The surface this antibody Fv covered belongs to a DUF1501 domain-containing protein. Picture a loop bearing a tyrosine and a tryptophan, with a helix on one side and, on the other, strands that mix hydrophobic side chains with lysines. Every structure and effect here was computed, by predicting and comparing interfaces, and none was measured.

The target: MELRFTNELIEWRGPAPFYFIQTPADITEEIKVIAAAKTYGWGVLHTNVTINTTQWKTALIPKDGAYLVPIKNAIRLPQKLELGQRVDVRLSFDL

The starting binder: VH: QVQLVQSGAEVKKPGASVKVSCKAFGYTFTDYLIHWVRQAPGQGLEWVGWIAPEYGLTNYAQKFQGRVTMTRDTSISTAYMELSRLRSDDTAVYYCARGDNSERNIIIWGQGTMVTVSS VL: DIQMTQSPSSVSASVGDRVTIACRASESIRSNLNWYQQRPGKAPQLLIYAASNLASGVPSRFSGSGSGTDFTLTINSLQPEDFATYYCQQGYGDPYTFGGGTKLEIK

Co-folded model of the target and the binder:
Amino acid sequence: MELRFTNELIEWRGPAPFYFIQTPADITEEIKVIAAAKTYGWGVLHTNVTINTTQWKTALIPKDGAYLVPIKNAIRLPQKLELGQRVDVRLSFDL
Amino acid sequence: QVQLVQSGAEVKKPGASVKVSCKAFGYTFTDYLIHWVRQAPGQGLEWVGWIAPEYGLTNYAQKFQGRVTMTRDTSISTAYMELSRLRSDDTAVYYCARGDNSERNIIIWGQGTMVTVSS
Amino acid sequence: DIQMTQSPSSVSASVGDRVTIACRASESIRSNLNWYQQRPGKAPQLLIYAASNLASGVPSRFSGSGSGTDFTLTINSLQPEDFATYYCQQGYGDPYTFGGGTKLEIK
């Protein structure tokens, strides 16, 4: 099962900056169906993320009625993804 | 063996703060959210918030926004919940809980920490 | 926030009885509804997830049903160990709110 969307790269600053892409409302609703089957609503839902030709596995973080897709520096920097840039994202779920 | 071990009971006066710790054993601490849930004596369960330990990201129930702070120290696999400006109706058992990640696991709860706020 | 309303708040029943507990959400939560059992002095334990799925180790006399806003926990042929408080909880969106609980007492 694959979900596709485009959204902006955003920043969360703790002791160091972390970068995320937030899921839009329609994608969030589809993820909630998957999460109900996999996490009891308390856990972390894992997914395969593809941006351009790069694919990796990450956890989806539920926040503010949506999910955050973490974008680590090992992904962000080689692709020169910048804060505020709109990024095409594909999520694939192993069932 | 997976478990969450919480700090001991606290007695506080109104207006004070309390900080409860929750130490994780037997799993990779940064892979799971840690939730905080409280239960006043004779009452139901009330979700306080969660922390994502890898990032320090938090989400709090609106009722607690501005009074609760959740932190963690990943080097000792420990989450913290601090509640400030305590009032008598904050008297409750405070639980930390690790959510499940789709392996049909039971939700893992700490043993609870009684916080008593008395004037 | 999504409000969760349980009914009844308490019920008296005998060993062998069938009990039904209701839970209503203030807006659609699809099937993202969990049921918990809490015995006195203990942390809650998961019984049912995603409205109808039994958690590991839960006896088949427990069942859940519903979707959208209206959900039911049914306990067939009550056993002595089933006298506890039961909570529903929505897992659809934060904050992950709980129902007010239903205390199941021995008659």
């Amino acid at each position: 099962m694959e979900l596709r969307f485009t959204n902006e790269l955003i920043e969360w600053r703790g002791p160091a900056p972390f970068y995320f892409i937030q899921t839009p409302a329609d994608i969030t609703e589809e993820i909630k169906v998957i999460a109900a089957a996999k996490t009891y609503g308390w856990g972390v839902l894992h997914t395969n993320v593809t941006i351009n030709t790069t694919q990796w596995k990450t956890a989806l973080i539920p926040k503010d009625g949506a999910y955050l897709v973490p974008i680590k520096n090992a992904i962000r920097l080689p692709q020169k993804l910048e804060l505020g840039q709109r990024v095409d994202v594909r999520l694939s779920f192993d069932l | 063996q997976v478990q969450l071990v919480q700090s001991g009971a606290e007695v506080k006066k109104p207006g004070a703060s309390v900080k409860v710790s929750c130490k994780a054993f037997g799993y990779t601490f940064t892979d799971y959210l840690i939730h905080w849930v409280r239960q006043a004596p004779g009452q139901g369960l009330e979700w306080v918030g969660w922390i994502a330990p890898e990032y320090g990201l938090t989400n709090y129930a609106q009722k607690f926004q501005g009074r609760v702070t959740m932190t963690r120290d990943t080097s000792i696999s420990t989450a913290y919940m601090e509640l400030s400006r305590l009032r008598s109706d904050d008297t409750a058992v405070y639980y930390c809980a690790r959510g499940d990640n789709s392996e049909r696991n039971i939700i893992i709860w700490g043993q609870g920490t009684m916080v008593t706020v008395s004037s | 926030d999504i409000q969760m309303t349980q009914s009844p708040s308490s019920v008296s029943a005998s060993v062998g009885d069938r009990v039904t507990i209701a839970c209503r959400a203030s807006e659609s939560i699809r099937s993202n509804l969990n049921w918990y059992q809490q015995r006195p002095g203990k942390a809650p334990q998961l019984l049912i997830y995603a409205a109808s799925n039994l958690a590991s180790g839960v006896p088949s006399r427990f069942s859940g049903s519903g979707s959208g806003t209206d959900f039911t926990l049914t306990i067939n042929s009550l056993q002595p160990e089933d006298f506890a408080t039961y909570y529903c909880q929505q897992g659809y969106g934060d904050p992950y709110t709980f129902g007010g609980g239903t205390k199941l007492e021995i008659k």

H: and L: mark the binder's heavy and light chains, each numbered sequentially. Residues without a prefix are the target's. Each mutant was made from the running best, initially the starting binder.

## Mutant 1

We began with H:Leu33Phe and H:Thr58Ser. The leucine, in CDR-H1, lay against Val44 and Pro62, and the threonine, in CDR-H2, hydrogen-bonded to Lys63 through its backbone. The predicted binding verdict: about steady, so neither was kept. Phenylalanine added Ile61 without evident benefit, and serine preserved the bond, which needed no particular side chain.

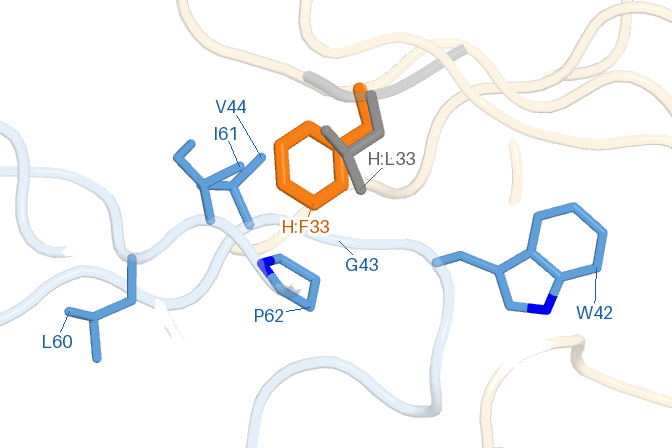
H:Leu33Phe near Val44, Ile61 and Pro62, with the old side chain gray, the new one orange and target residues blue. Throughout, dashed lines are the polar contacts of just the one model drawn; the text follows the consensus of the predictions, so the two can differ.

## Mutant 2

In CDR-H3, H:Asp100Tyr replaced an aspartate touching Tyr40, and H:Ser102Tyr replaced a serine hydrogen-bonded to Lys38's backbone. Applied to the running best, the pair disfavored predicted binding and was dropped. H:Tyr100 picked up a bond to that backbone, but H:Tyr102 lost the serine's bonds and L:Ala50 left Ala36. Perhaps two large rings crowded the loop.

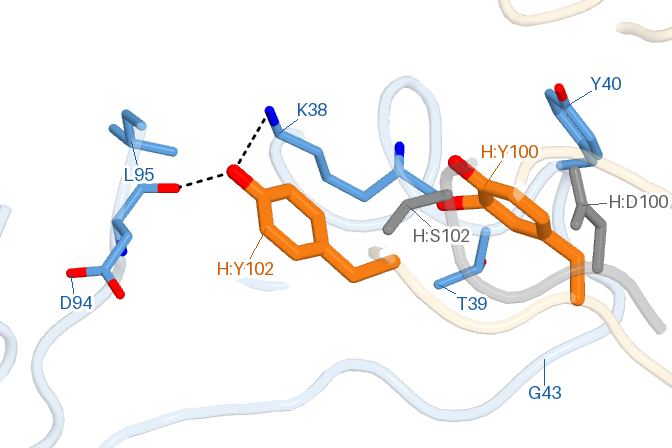
H:Asp100Tyr and H:Ser102Tyr beside Lys38, Thr39 and Tyr40.

## Mutant 3

Next came H:Tyr55Phe and H:Asn101Leu. The CDR-H2 tyrosine nestled among Phe18, Phe20, Ile61 and Pro70, while the CDR-H3 asparagine grazed Lys38 and Val44. Here's what they did: they lowered predicted affinity, and we left them behind. Leucine met Val44 and His46, but phenylalanine lost Phe20. Either mutation could have been responsible.

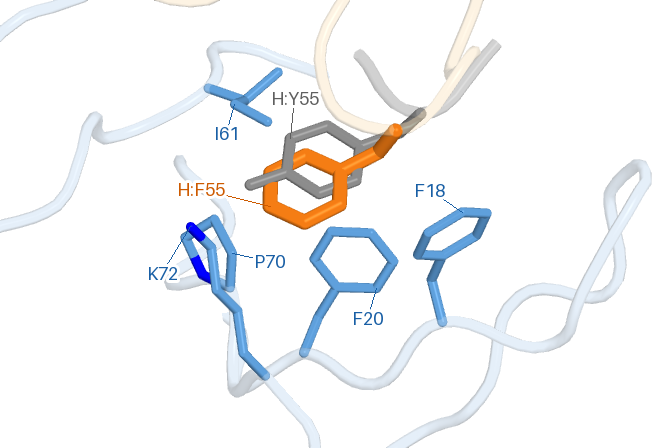
H:Tyr55Phe among Phe18, Phe20, Ile61 and Pro70.

## Mutant 4

H:Ile107Thr altered a CDR-H3 residue resting on Trp42. When we examined predicted binding, the result was a large loss relative to the running best, so isoleucine stayed. The mutant could not be placed reliably on the target. A smaller, polar side chain probably weakened the hydrophobic pocket around the tryptophan.

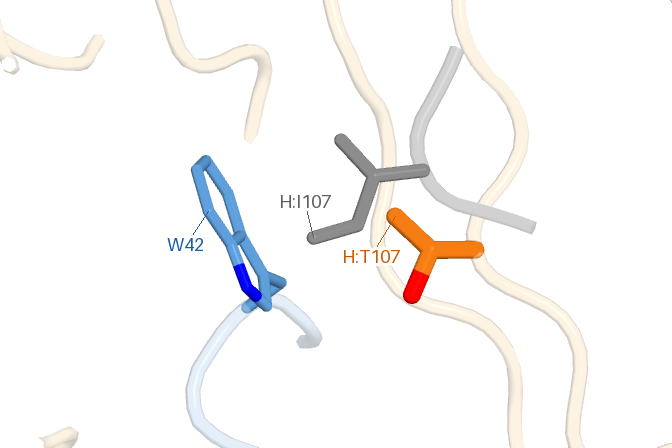
H:Ile107Thr beside Trp42.

## Mutant 5

The change here was H:His35Val with H:Asn105Phe. The CDR-H1 histidine touched Trp42 and hydrogen-bonded to its backbone, and the CDR-H3 asparagine's backbone bonded to Tyr40. The effect on the modelled hold: far looser, and both were discarded. No dependable pose emerged. Valine cannot supply histidine's hydrogen bond, though the bulky phenylalanine may also have interfered.

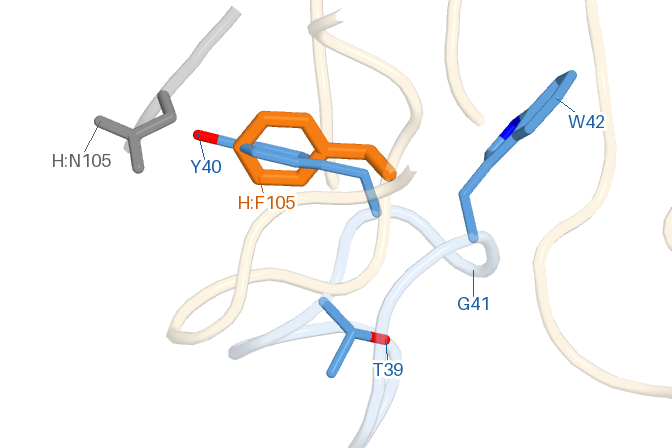
H:Asn105Phe, laid onto the earlier design's pose, near Tyr40 and Trp42.

## Mutant 6

The binder was changed by H:Leu33Pro, at the leucine touching Val44 and Pro62, and L:Tyr92Thr, at a CDR-L3 tyrosine that hydrogen-bonded to Glu29 and leaned on Lys32. What followed for predicted binding was impairment, so neither stayed. Proline kept only Val44, and threonine made no lasting contact. Both replacements may have lacked the reach.

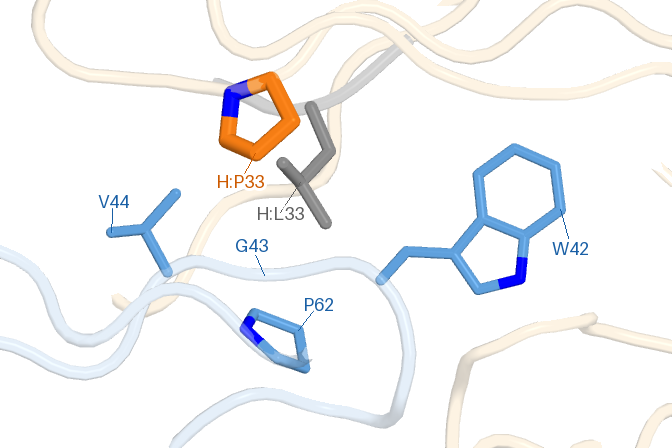
H:Leu33Pro near Val44 and Pro62.

## Mutant 7

H:Leu57Trp enlarged a CDR-H2 leucine touching Trp12 and Phe20, while L:Tyr92Thr again replaced the partner of Glu29 and Lys32. Applied to the running best, they strongly disfavored predicted binding and were dropped. The binder's placement became uncertain. Tryptophan may have been too bulky against the strands, compounding a weakened contact with the helix.

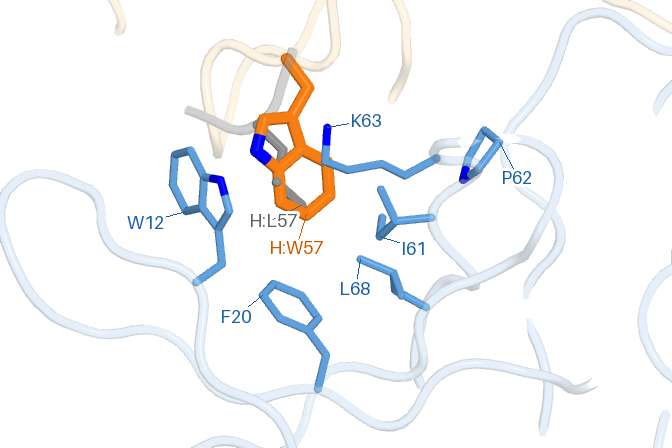
H:Leu57Trp near Trp12, Phe20 and Lys63.

## Mutant 8

H:Asp100His changed only the aspartate against Tyr40. Here's what it did: it left predicted affinity about unchanged, and the running best stood. Histidine merely brushed Tyr40, suggesting that neither the aspartate's charge nor its packing contributed much.

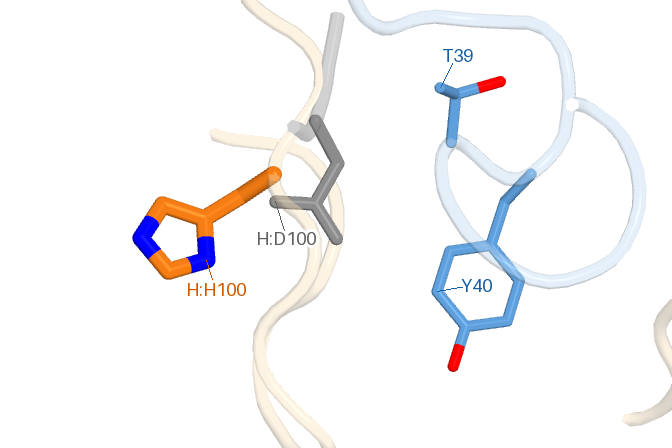
H:Asp100His beside Thr39 and Tyr40.

## Mutant 9

H:Leu57Ser shortened the leucine on Trp12 and Phe20, and H:Gly99Tyr put a ring on a CDR-H3 glycine that skimmed Trp42 and Gly43. Predicted binding showed a large loss relative to the running best, and neither was kept. With no trustworthy pose, we could only suspect crowding near Trp42, lost hydrophobic contact on the strands, or both.

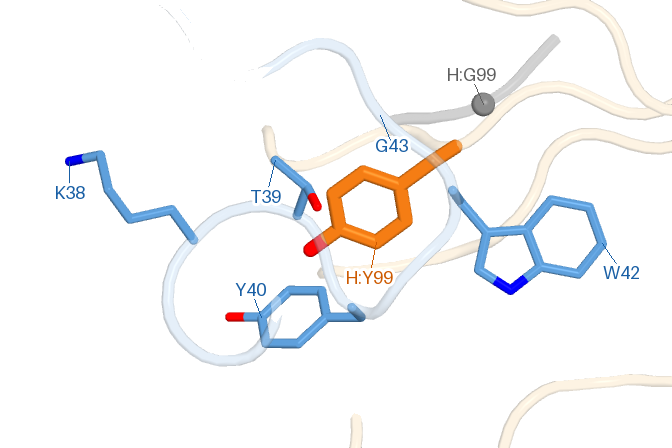
H:Gly99Tyr near Tyr40, Trp42 and Gly43.

## Mutant 10

The next change was L:Tyr96Arg, at a CDR-L3 tyrosine lightly touching Gly41 and Pro62. The effect on the computed hold: looser, so tyrosine remained. Arginine hydrogen-bonded to Gly41's backbone, but H:Ala97 lost Trp42 and L:Ala50 lost Ala36. The bond probably did not repay the disturbed packing and the cost of shielding a charge from water.

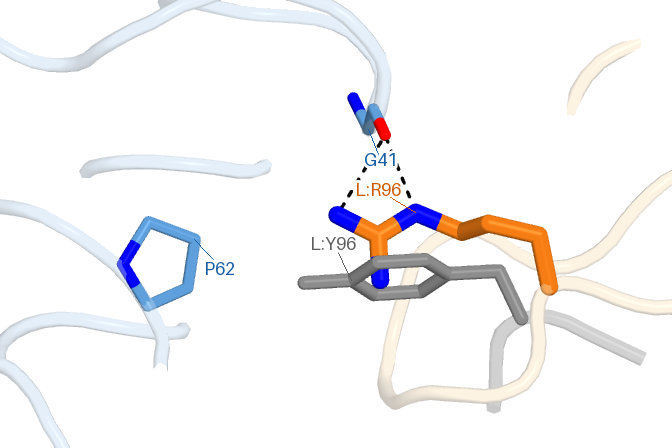
L:Tyr96Arg beside Gly41 and Pro62.

## Mutant 11

The binder was changed by L:Gln89Lys, at a CDR-L3 glutamine that both touched and hydrogen-bonded to Trp42. Impairment of predicted binding followed, and glutamine stayed. Lysine still touched Trp42 but bonded to Gly41's backbone instead. This pocket likely suited a neutral amide better than a positive charge.

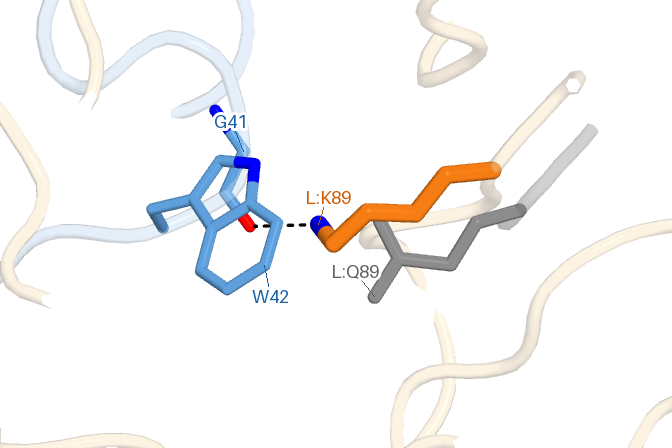
L:Gln89Lys beside Gly41 and Trp42.

## Mutant 12

H:Leu33Trp enlarged the leucine on Val44 and Pro62, while H:Leu57Ala trimmed the one on Trp12 and Phe20. The predicted binding verdict: greatly worsened, and both were dropped. Tryptophan added Ile61, but alanine reached only Trp12, and H:Tyr55 also lost Phe20. Uncovering Phe20 was a plausible cause, although tryptophan's bulk could have contributed.

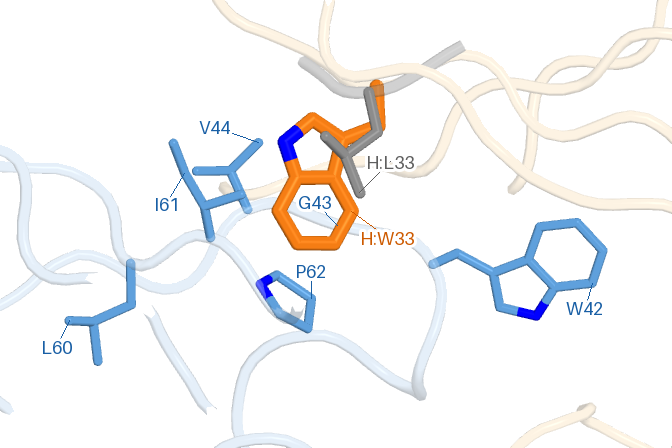
H:Leu33Trp near Val44, Ile61 and Pro62.

## Mutant 13

H:His35Leu replaced the histidine bonded to Trp42's backbone, and H:Tyr55Met replaced the ring among Phe18, Phe20, Ile61 and Pro70. Applied to the running best, they sharply disfavored predicted binding and were set aside. No reliable complex emerged. Both mutants lacking this histidine fared badly, hinting that its bond mattered, but neither tested it alone.

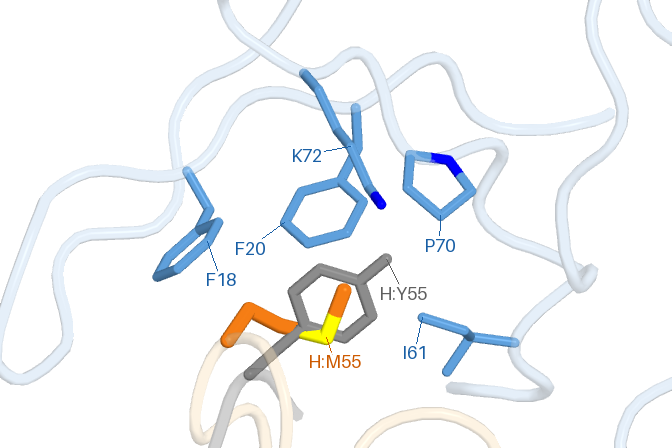
H:Tyr55Met among Phe18, Phe20, Ile61 and Pro70.

## Mutant 14

H:Asp100Pro revisited the aspartate on Tyr40, alongside L:Gly91Thr at a CDR-L3 glycine that scarcely reached Gly41. Here's what they did: they raised predicted affinity, giving us a new running best. Proline lay against Thr39, Tyr40 and Gly43, and threonine against Gly41. Both H:Pro100 and H:Ser102 formed backbone-to-backbone hydrogen bonds with Val44, while Trp42 traded H:Val37 and H:Ala97 for H:Trp47. Proline may have shaped CDR-H3 for that backbone pairing while threonine filled a gap, but their contributions were not separated.

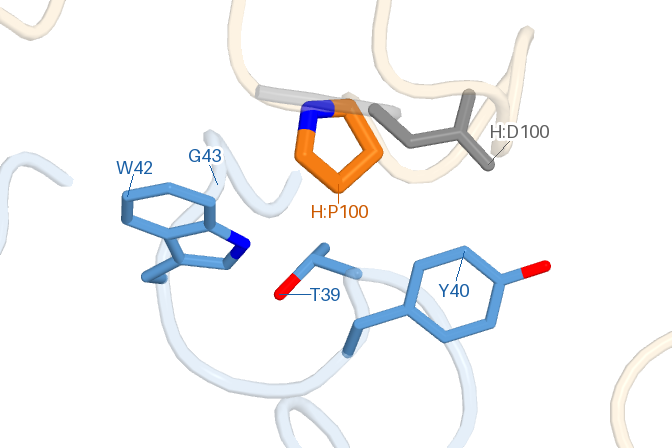
H:Asp100Pro beside Thr39, Tyr40, Trp42 and Gly43.

## Mutant 15

H:Asn101Thr changed the neighboring asparagine, which by then touched Val44 and His46. When we examined predicted binding, the result was a gain over the running best, and we carried it forward. Threonine kept the same partners. Elsewhere, H:Asn105 gained a hydrogen bond to Tyr40 and L:Tyr36 one to Trp42, though some other contacts lapsed. The branched side chain may have steadied the loop.

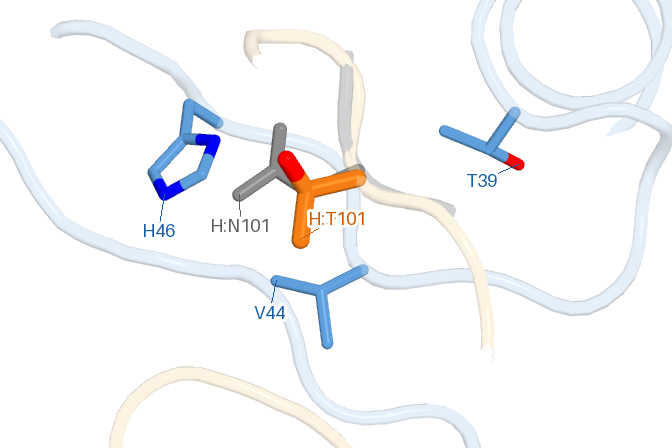
H:Asn101Thr beside Val44 and His46.

## Mutant 16

The change was H:Asn59Leu, at a CDR-H2 residue grazing Lys63 and Asp64, with L:Tyr49Phe, at a framework ring against Ala37 and Tyr40. The effect on the predicted hold: tighter, making this the running best. Neither position changed partners, so the local contacts did not explain it. Among shifts elsewhere, L:Thr91 bonded to Tyr40's backbone, while L:Tyr36 lost its bond to Trp42.

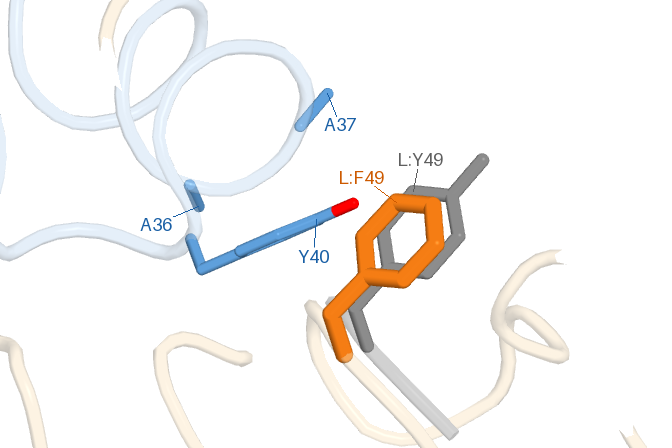
L:Tyr49Phe near Ala36, Ala37 and Tyr40.

## Mutant 17

The binder was changed by H:Trp50Phe, at a CDR-H2 ring touching Ile61 and Lys63, and H:Asn105Pro, at the asparagine bonded to Tyr40 through backbone and side chain. What followed for predicted binding was essentially no net effect, so neither was adopted. Phenylalanine touched Pro62 instead, and proline retained the backbone bond and packing with Tyr40. The asparagine's side-chain bond thus seemed dispensable.

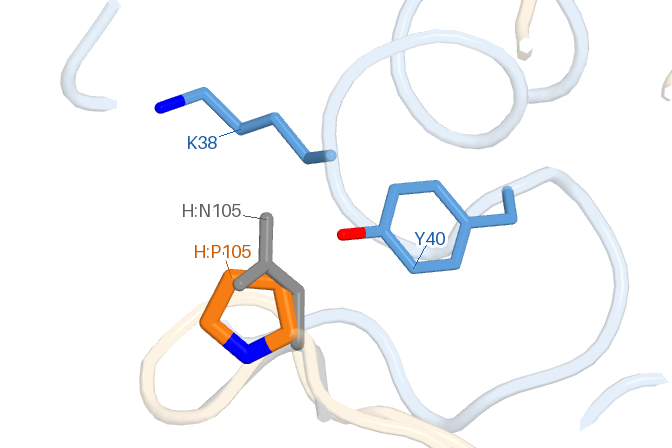
H:Asn105Pro beside Lys38 and Tyr40.

## Mutant 18

H:Arg104Asp reversed the charge of a CDR-H3 residue with no persistent target contact, and L:Phe49Tyr restored the hydroxyl to the ring against Ala37 and Tyr40. The predicted binding verdict: improved, and both were kept. Contacts at both positions were unchanged and offered no explanation. Aspartate might have suited the target's lysines at a distance, but it was never tested alone.

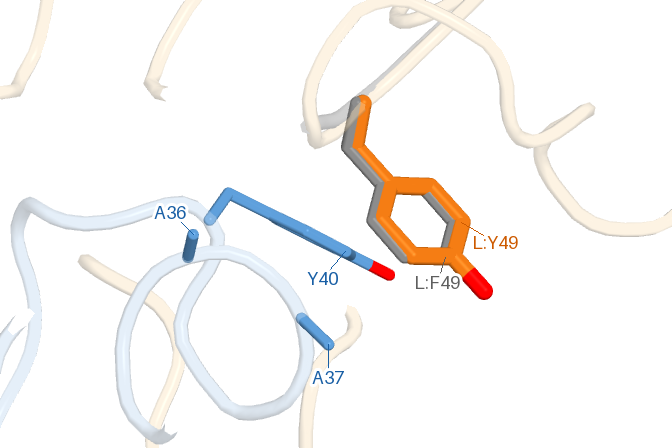
L:Phe49Tyr near Ala36, Ala37 and Tyr40.

## The overall picture

Mutant 18 was the overall best, with predicted binding far better than the start's. It carried H:Asn59Leu, H:Asp100Pro, H:Asn101Thr, H:Arg104Asp and L:Gly91Thr, and its interface was predicted with confidence.

Its sequence: VH: QVQLVQSGAEVKKPGASVKVSCKAFGYTFTDYLIHWVRQAPGQGLEWVGWIAPEYGLTLYAQKFQGRVTMTRDTSISTAYMELSRLRSDDTAVYYCARGPTSEDNIIIWGQGTMVTVSS VL: DIQMTQSPSSVSASVGDRVTIACRASESIRSNLNWYQQRPGKAPQLLIYAASNLASGVPSRFSGSGSGTDFTLTINSLQPEDFATYYCQQTYGDPYTFGGGTKLEIK

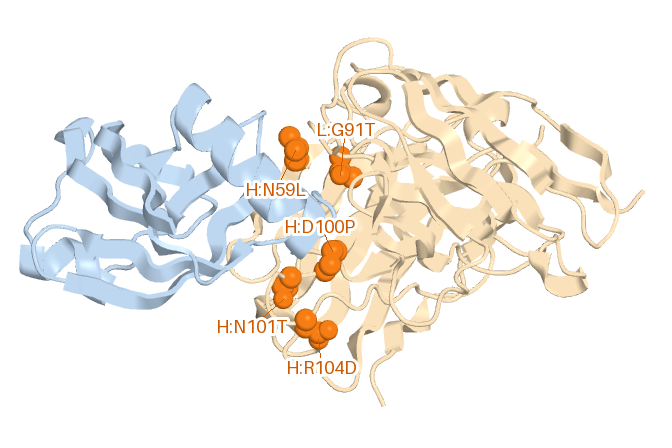
The whole final complex, with the target pale blue, the binder pale orange and side chains that differ from the start as orange spheres.

So what did this target want? At the center, the predictions favored an uncharged pocket for Trp42, lined by aromatic H:Trp47, H:Trp109 and L:Tyr96, and by polar H:His35, L:Gln89 and L:Thr91. Beside it, Tyr40 ended up against hydrophobic H:Ile107 and the ring of L:Tyr49. They also favored compact CDR-H3 residues, H:Pro100, H:Thr101 and H:Ser102, running along the target from Thr39 to His46 and pairing with its backbone.

On the strands, the favored designs kept hydrophobic cover from H:Leu33, H:Tyr55 and H:Leu57. On the helix, they kept L:Tyr92, long enough to reach Glu29 and Lys32. Salt bridges joined H:Glu54 to Lys72, H:Glu103 to Lys57 and L:Arg30 to Glu29, though no mutant tested them.

The predictions argued against positive charges beside Gly41 and Trp42, even when these brought a new hydrogen bond, and against a small polar replacement for H:Ile107. Less certainly, because the mutations came in pairs, they argued against replacing H:His35, H:Tyr55 or L:Tyr92, resizing H:Leu57, and crowding CDR-H3 with large rings.